# Changing a minibinder against a GCN5-related N-acetyltransferase

The surface this binder covers has a helical side, where a cluster of leucines gives way to polar residues and an arginine, and a stretch of strands mixing small and charged side chains. It belongs to a GCN5-related N-acetyltransferase from Methylobacteriaceae. The binder lies across it as two helices joined by a loop, 63 residues in all.

The structures and every effect on binding described here come from computation, and none has been measured.

Target sequence: MDRPDGPADILLRRSEGPDDAPFLLTLFAVAQGGPLAALDPPLRDLLLRQSFAGQTATYRARHPQGRFEIVECSGRPVGRIVTDRDVAALTIVDLALLPEWRGRGLGTRLLEDILAEARAAGLPVRLSVAAQNAGARRLYARLGFRAVASSDLALDLAWTPAP

Starting binder: MSKDLTKEELIEIFEEQIKQIEIEIYIATRDSRKDDKDNDELDKEYYEQIEYLEKLIEATKKQ

The two are predicted to dock like this:
């Protein structure tokens, strides 16, 4: 009965804090650590922690003014969104949801919030998505993102507010 | 080591993780300015992870 867009569901974006680290590691494992899943737990956990630490260091170094937010649905952490806004664009650095919360319209609601902010500011929205991530690519295309560059590894997408 | 995985399966897992990290590096560097000397420093943790996984691959081959 967990409908993300039901009347009782409250979607909230709040700043990350230190107490969120266990949730973020879990989210990272399901979003980016899939190849490691079959390993024995000691090695799997070591490699996951190393990879998560690397992502954290890279995001903070490349986006020192970024907004690092936990997505909550009715008081439960369900995902993460990282954005970085400057005078030229609003960049979506990361958007991830726990698997059980995907396909329920939450990604659409989060992106619509970002697009509304960008429209009000007169800014394009930019992101990159792994070429293999067909689900995310379909979602972005439905919302009006268009490819501005592509490779075997990733697509760079942009959304521009309507005239 | 997992007793249920072959050497070939372990190597595939490590290679797929390297590929995932390479995708993350590519995405991270697509917004960079020209003269991207600072990218190596900013992404050094990713490169260290790849190096570690490569060492695990080599160790697995020697079993």
């Amino acid at each position: 009965m967990d409908r993300p867009d039901g009347p009782a569901d409250i979607l909230l974006r709040r700043s990350e804090g230190p107490d969120d680290a266990p949730f973020l590691l879990t989210l990272f494992a399901v979003a980016q650590g899939g190849p490691l899943a079959a390993l024995d737990p000691p090695l799997r956990d070591l490699l996951l922690r190393q990879s998560f630490a690397g992502q954290t260091a890279t995001y903070r170094a490349r986006h020192p003014q970024g907004r690092f937010e936990i997505v909550e649905c009715s008081g439960r952490p369900v995902g993460r969104i990282v954005t970085d806004r400057d005078v030229a664009a609003l960049t979506i650095v990361d958007l991830a949801l726990l698997p059980e919360w995907r396909g329920r319209g939450l990604g659409t609601r989060l992106l619509e919030d970002i697009l509304a902010e960008a429209r009000a500011a007169g800014l394009p929205v930019r992101l990159s998505v792994a070429a293999q991530n067909a689900g995310a690519r379909r979602l972005y295309a439905r919302l009006g993102f268009r490819a501005v560059a592509s490779s075997d590894l990733a697509l760079d997408l942009a959304w521009t507010p309507a005239p | 080591m997992s007793k249920d995985l072959t050497k070939e399966e372990l190597i595939e897992i490590f290679e797929e993780q390297i590929k995932q990290i390479e995708i993350e590096i590519y995405i991270a560097t697509r917004d960079s300015r020209k003269d991207d000397k600072d990218n190596d420093e900013l992404d050094k943790e990713y490169y260290e992870q790849i190096e570690y996984l490569e060492k695990l691959i080599e160790a697995t081959k020697k079993q």

Each variant makes one change to the current lead, the best binder so far.

## Glutamate 24 to threonine

After this change, does the binder hold the target more or less avidly?

Prediction: Apparently neither; binding looks unchanged.

Glu24, on the binder's first helix, hydrogen-bonds to the target's Gln32, and the shorter, neutral threonine does too. Nearby, binder Ala28 settles against target Tyr59. The negative charge seems dispensable, but removing it brings no advantage, so the starting design stays.

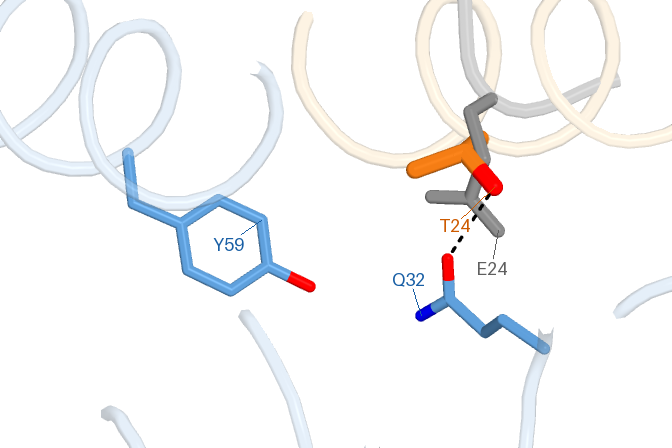
Glutamate 24 to threonine, with the old side chain in gray, the new one in orange, and target Gln32 and Tyr59 in blue. Only one of the repeated predictions is pictured each time, with dashes for its possible hydrogen bonds; only those that persist from model to model count as bonds in the text.

## Glutamate 22 to tryptophan

How does tryptophan here affect recognition of the target?

Prediction: Recognition looks essentially the same.

The binder's Glu22 only grazes target Leu153 from the first helix, and tryptophan does no more. A large ring probably has little to offer at the fringe of the interface, and it is not kept.

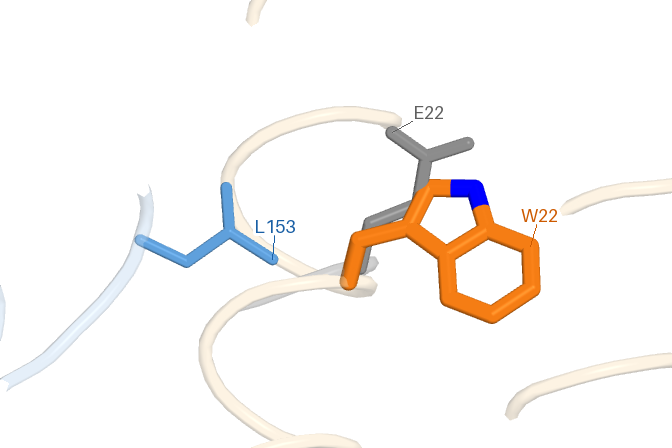
Glutamate 22 to tryptophan, beside target Leu153.

## Phenylalanine 14 to asparagine

Does this change cost anything in binding?

Prediction: Yes, a great deal of binding is lost.

Phe14, on the binder's first helix, rests against the target's Leu39 and Leu43. With asparagine, the binder cannot be placed reliably, so there are no new contacts to interpret. A small polar amide plausibly suits these greasy surroundings poorly, and it may also weaken the helix. Phenylalanine stays.

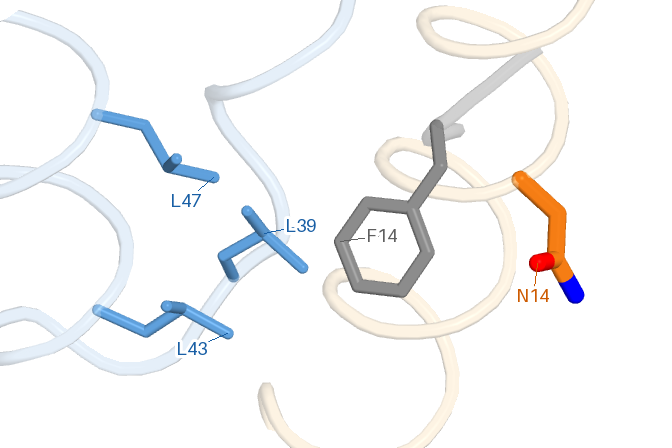
Phenylalanine 14 to asparagine, laid onto the earlier design's pose, with target Leu39, Leu43 and Leu47.

## Phenylalanine 14 to isoleucine

Does the isoleucine variant bind more tightly than the current lead?

Prediction: No, binding is essentially unchanged.

Isoleucine gives up the ring's contacts with target Leu39 and Leu43 and finds no lasting replacement, while binder Gln17 gains a hydrogen bond to the backbone of target Gln32. The change is not kept, but it suggests that asparagine's trouble lies more in polarity or helix stability than in the missing ring.

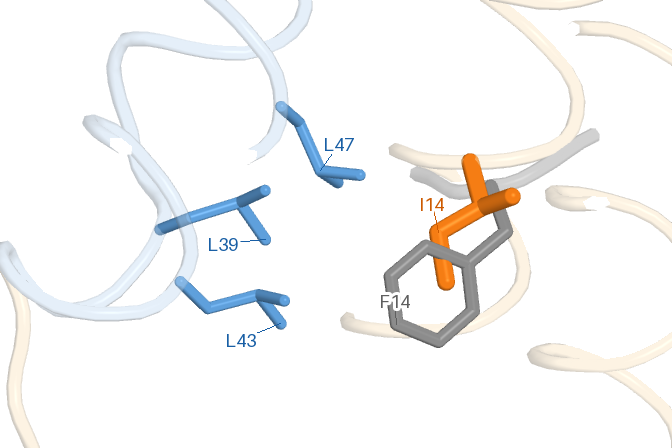
Phenylalanine 14 to isoleucine, with target Leu39, Leu43 and Leu47.

## Phenylalanine 14 to tyrosine

In which direction does tyrosine push binding?

Prediction: Nowhere; it stays put.

Tyrosine lies against target Leu39 and Leu43 just as phenylalanine does. A polar hydroxyl seems acceptable when it comes on a largely hydrophobic side chain. The starting design remains the current lead.

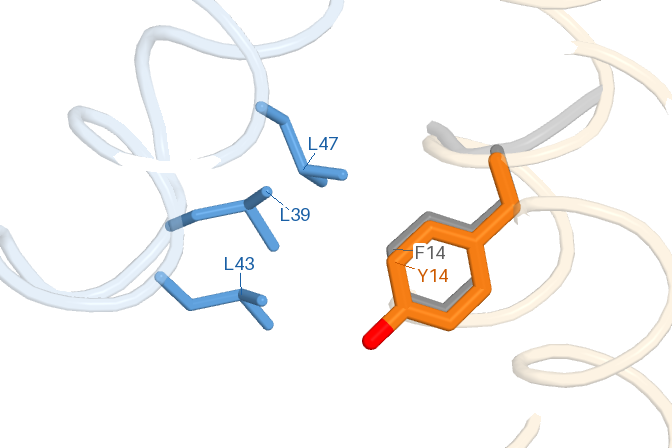
Phenylalanine 14 to tyrosine, with target Leu39, Leu43 and Leu47.

## Aspartate 31 to phenylalanine

With phenylalanine here, does the binder bind more or less avidly?

Prediction: More avidly, it seems.

Asp31 sits in the loop between the binder's helices and has no consistent partner on the target. Phenylalanine reaches the target's strands, lying against Thr91, Arg126, Leu127 and Asp156. Binder Tyr26 also moves its hydrogen bond from target Ser151 to Asp156, and binder Gln17 gains one to target Ser51.

Even charged residues have carbon stems that a ring can cover, so newly buried surface is a likely explanation. Removing a negative charge near target Asp156 may help too. This variant becomes the current lead.

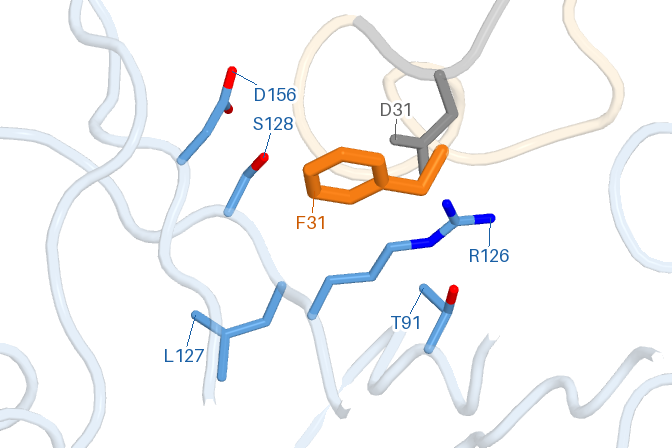
Aspartate 31 to phenylalanine, with target Thr91, Arg126, Leu127, Ser128 and Asp156.

## Tyrosine 46 to leucine

What does this change do to recognition of the target?

Prediction: Recognition appears much the same.

In the current lead, Tyr46 on the second helix covers target Gly54, Gln55 and Thr58. Leucine loses touch with Gln55 but keeps the others, suggesting that a medium hydrophobic side chain is enough. With nothing gained, tyrosine stays.

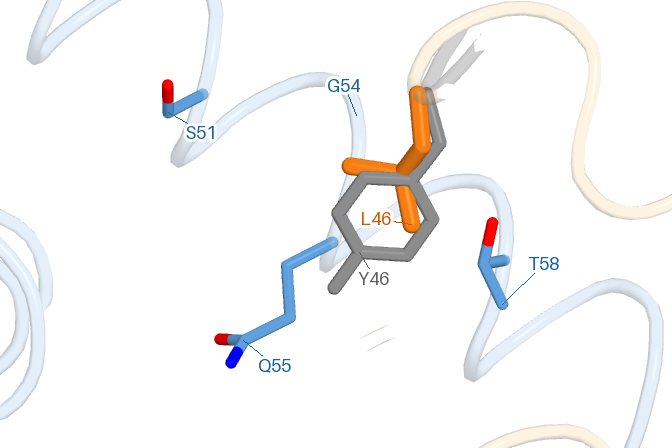
Tyrosine 46 to leucine, with target Ser51, Gly54, Gln55 and Thr58.

## Leucine 42 to alanine

Is there a cost in binding when this leucine becomes alanine?

Prediction: No cost; binding holds.

Leu42, on the binder's second helix, leans on target Ala61 and Arg62. Alanine still touches that arginine, and its backbone hydrogen-bonds to target Thr58. Leucine's extra bulk appears to contribute little, and the current lead is unchanged.

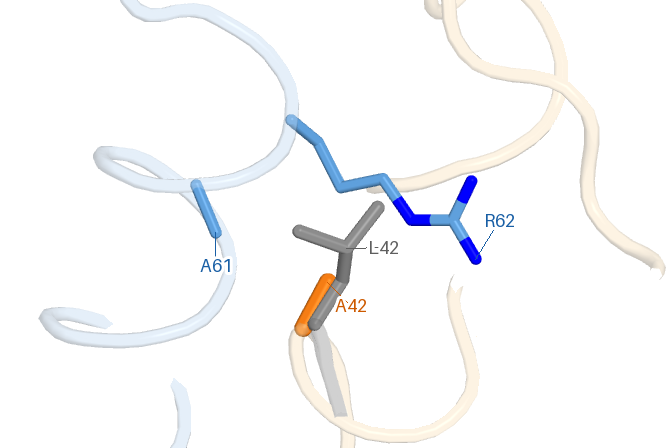
Leucine 42 to alanine, with target Ala61 and Arg62.

## Isoleucine 21 to tryptophan

Does this variant grip the target more tightly than the current lead?

Prediction: No; binding is weaker.

Ile21, on the binder's first helix, only brushes target Ser51, whereas tryptophan presses against both that serine and target Phe28. Meanwhile, binder Gln17 loses its hydrogen bond to Ser51 and engages target Gln32 and Pro35. Binder Phe14 loses contact with target Leu47, as does binder Tyr46 with target Gly54.

The bulky ring may be making its own contacts at its neighbours' expense. Isoleucine stays.

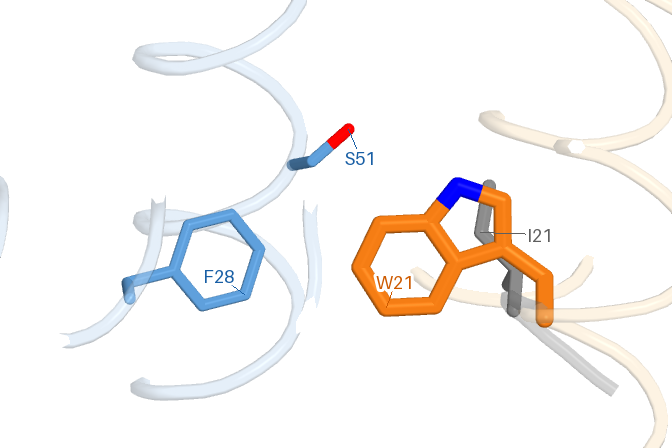
Isoleucine 21 to tryptophan, with target Phe28 and Ser51.

## Tyrosine 52 to phenylalanine

Which way does removing this hydroxyl move binding?

Prediction: Neither way; it stays level.

Tyr52, on the binder's second helix, meets target Leu47 and Gln50, while phenylalanine meets target Leu46 and Leu47. Either ring covers part of the leucine cluster, so the hydroxyl seems optional. The change is not carried forward.

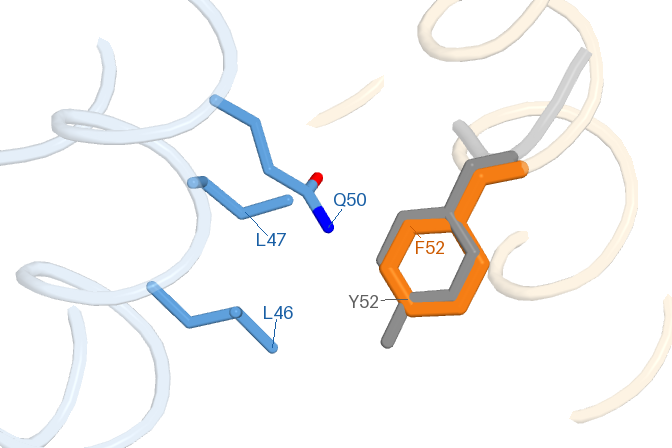
Tyrosine 52 to phenylalanine, with target Leu46, Leu47 and Gln50.

## Glutamate 45 to aspartate

Is binding more or less avid with the shorter acid?

Prediction: Neither, by the look of it.

Glu45, on the binder's second helix, rests on target Ala57. Aspartate only skims target Ala53, Gly54 and Ala57. Neither acid forms a salt bridge with the target, which may be why length matters little. Glutamate stays.

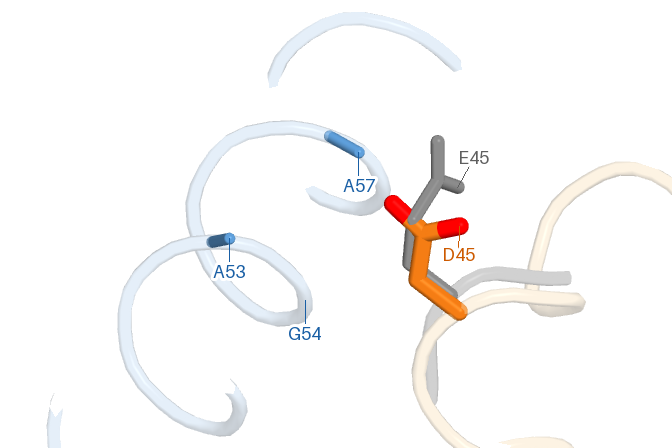
Glutamate 45 to aspartate, with target Ala53, Gly54 and Ala57.

## Isoleucine 23 to threonine

How well does the binder recognise the target after this change?

Prediction: About as well as before.

From the first helix, binder Ile23 touches target Ala130 and Leu153. The smaller, more polar threonine keeps only the alanine contact, and elsewhere binder Asp43 gains a hydrogen bond to target Thr58. The lost contact is apparently minor or offset, and the current lead stands.

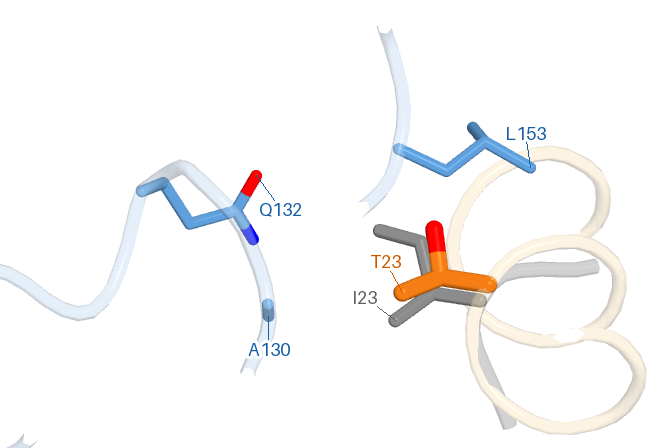
Isoleucine 23 to threonine, with target Ala130, Gln132 and Leu153.

## Glutamine 20 to threonine

Does threonine at this position cost any binding?

Prediction: No, binding holds steady.

Gln20, on the binder's first helix, hydrogen-bonds to target Gln32. Threonine has less reach and makes only glancing contact with target Gln32 and Pro35. That bond may be worth little because water can satisfy the same groups. Glutamine is retained.

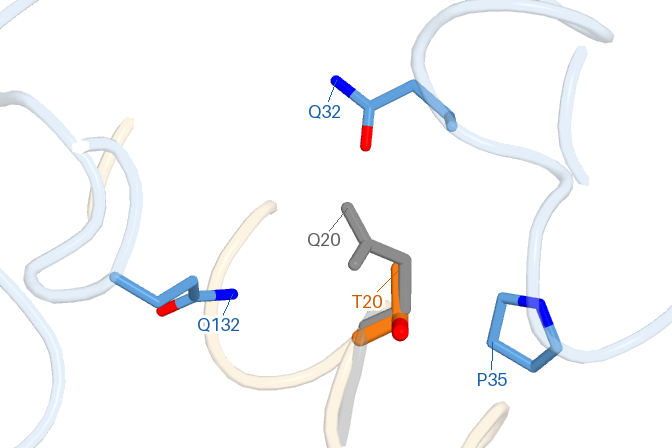
Glutamine 20 to threonine, with target Gln32, Pro35 and Gln132.

## Glutamine 17 to tyrosine

Does the tyrosine variant bind more tightly than the current lead?

Prediction: Yes, it binds more tightly.

Gln17, on the binder's first helix, touches target Leu36 and hydrogen-bonds to target Ser51. Tyrosine preserves both interactions and also fits against target Pro35 and Ser51. Binder Gln20 gains contact with that proline and a hydrogen bond to the backbone of target Gln32.

Tyrosine probably suits this mixed site by offering a ring to its nonpolar parts while still bonding to the serine. It joins Phe31 in the new current lead.

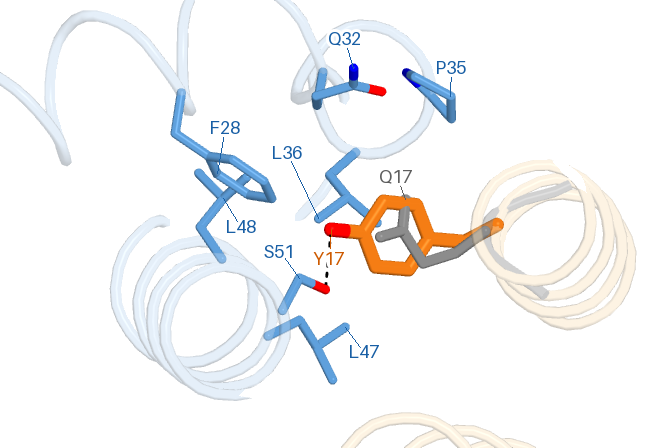
Glutamine 17 to tyrosine, with target residues including Gln32, Pro35, Leu36 and Ser51.

## Tyrosine 17 to tryptophan

In which direction does the larger ring push binding?

Prediction: It stays about where it is.

Tryptophan keeps tyrosine's contacts, including the hydrogen bond to target Ser51, and extends to target Gln32, Gly33 and Leu48. However, binder Gln20 loses its backbone-directed hydrogen bond and its close fit against target Gln32 and Pro35. The gains and losses may cancel, and tyrosine stays.

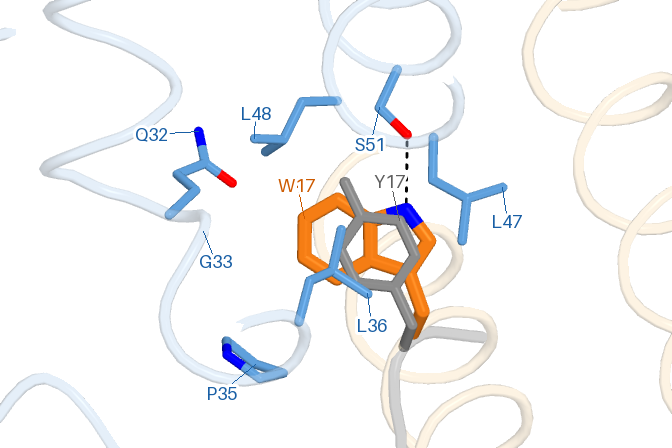
Tyrosine 17 to tryptophan, with target Gln32, Gly33, Pro35, Leu36, Leu47, Leu48 and Ser51.

## Glutamine 49 to aspartate

Does aspartate here make binding more or less avid?

Prediction: Apparently neither; it looks the same.

Gln49, on the binder's second helix, lies against target Gln50 and Ser51, hydrogen-bonding to the serine's side chain and to the target backbone at Leu47 and Ser51. Aspartate loses the backbone bonds but still touches Gln50 and bonds to the serine, which may be sufficient. The change is not kept.

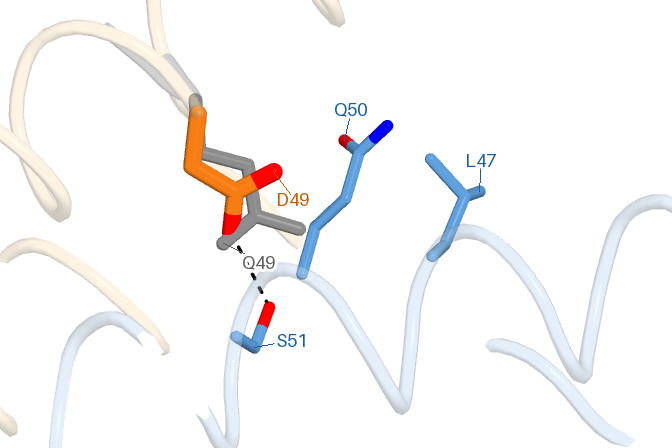
Glutamine 49 to aspartate, with target Leu47, Gln50 and Ser51.

## The final design

The best design overall carries aspartate 31 to phenylalanine and glutamine 17 to tyrosine. Its predicted binding is far better than the starting design's, and its interface is modelled with confidence.

Final binder: MSKDLTKEELIEIFEEYIKQIEIEIYIATRFSRKDDKDNDELDKEYYEQIEYLEKLIEATKKQ

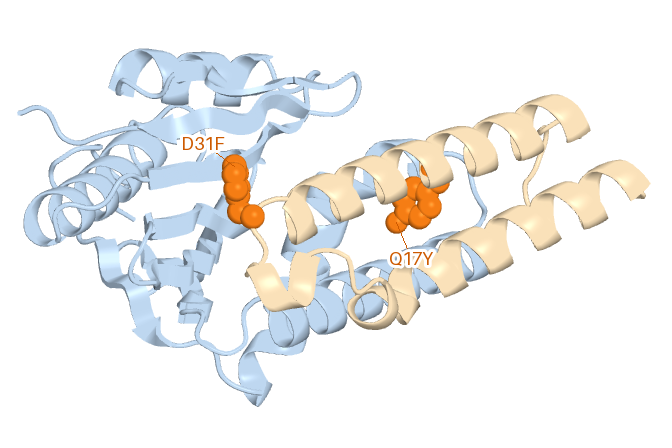
The final complex, with the target in pale blue, the binder in pale orange, and the binder's changed side chains, Tyr17 and Phe31, as orange spheres.

## What this target wants from a binder

The predictions favor aromatic side chains at two separate sites. At binder position 31, phenylalanine covers the target's strands around Thr91, Arg126, Leu127 and Asp156. At position 17, a ring that can hydrogen-bond, either tyrosine or tryptophan, spans target Pro35, Leu36 and Ser51. Position 14, beside the target's leucine cluster, appears to need a substantially hydrophobic residue, with phenylalanine, tyrosine and isoleucine all serving.

The final model also has salt bridges from binder Arg30, Arg33 and Asp43 to target Asp156, Asp84 and Arg62, respectively, though no variant tests them. Binder positions 20, 22, 23, 24, 42, 45, 46, 49 and 52 each tolerate the one substitution tried, without predicted benefit.

The predictions argue against a small polar residue like asparagine at binder position 14, and against tryptophan's bulk at position 21. They favor added bulk where it covers more of the target while leaving the neighbouring side chains well engaged.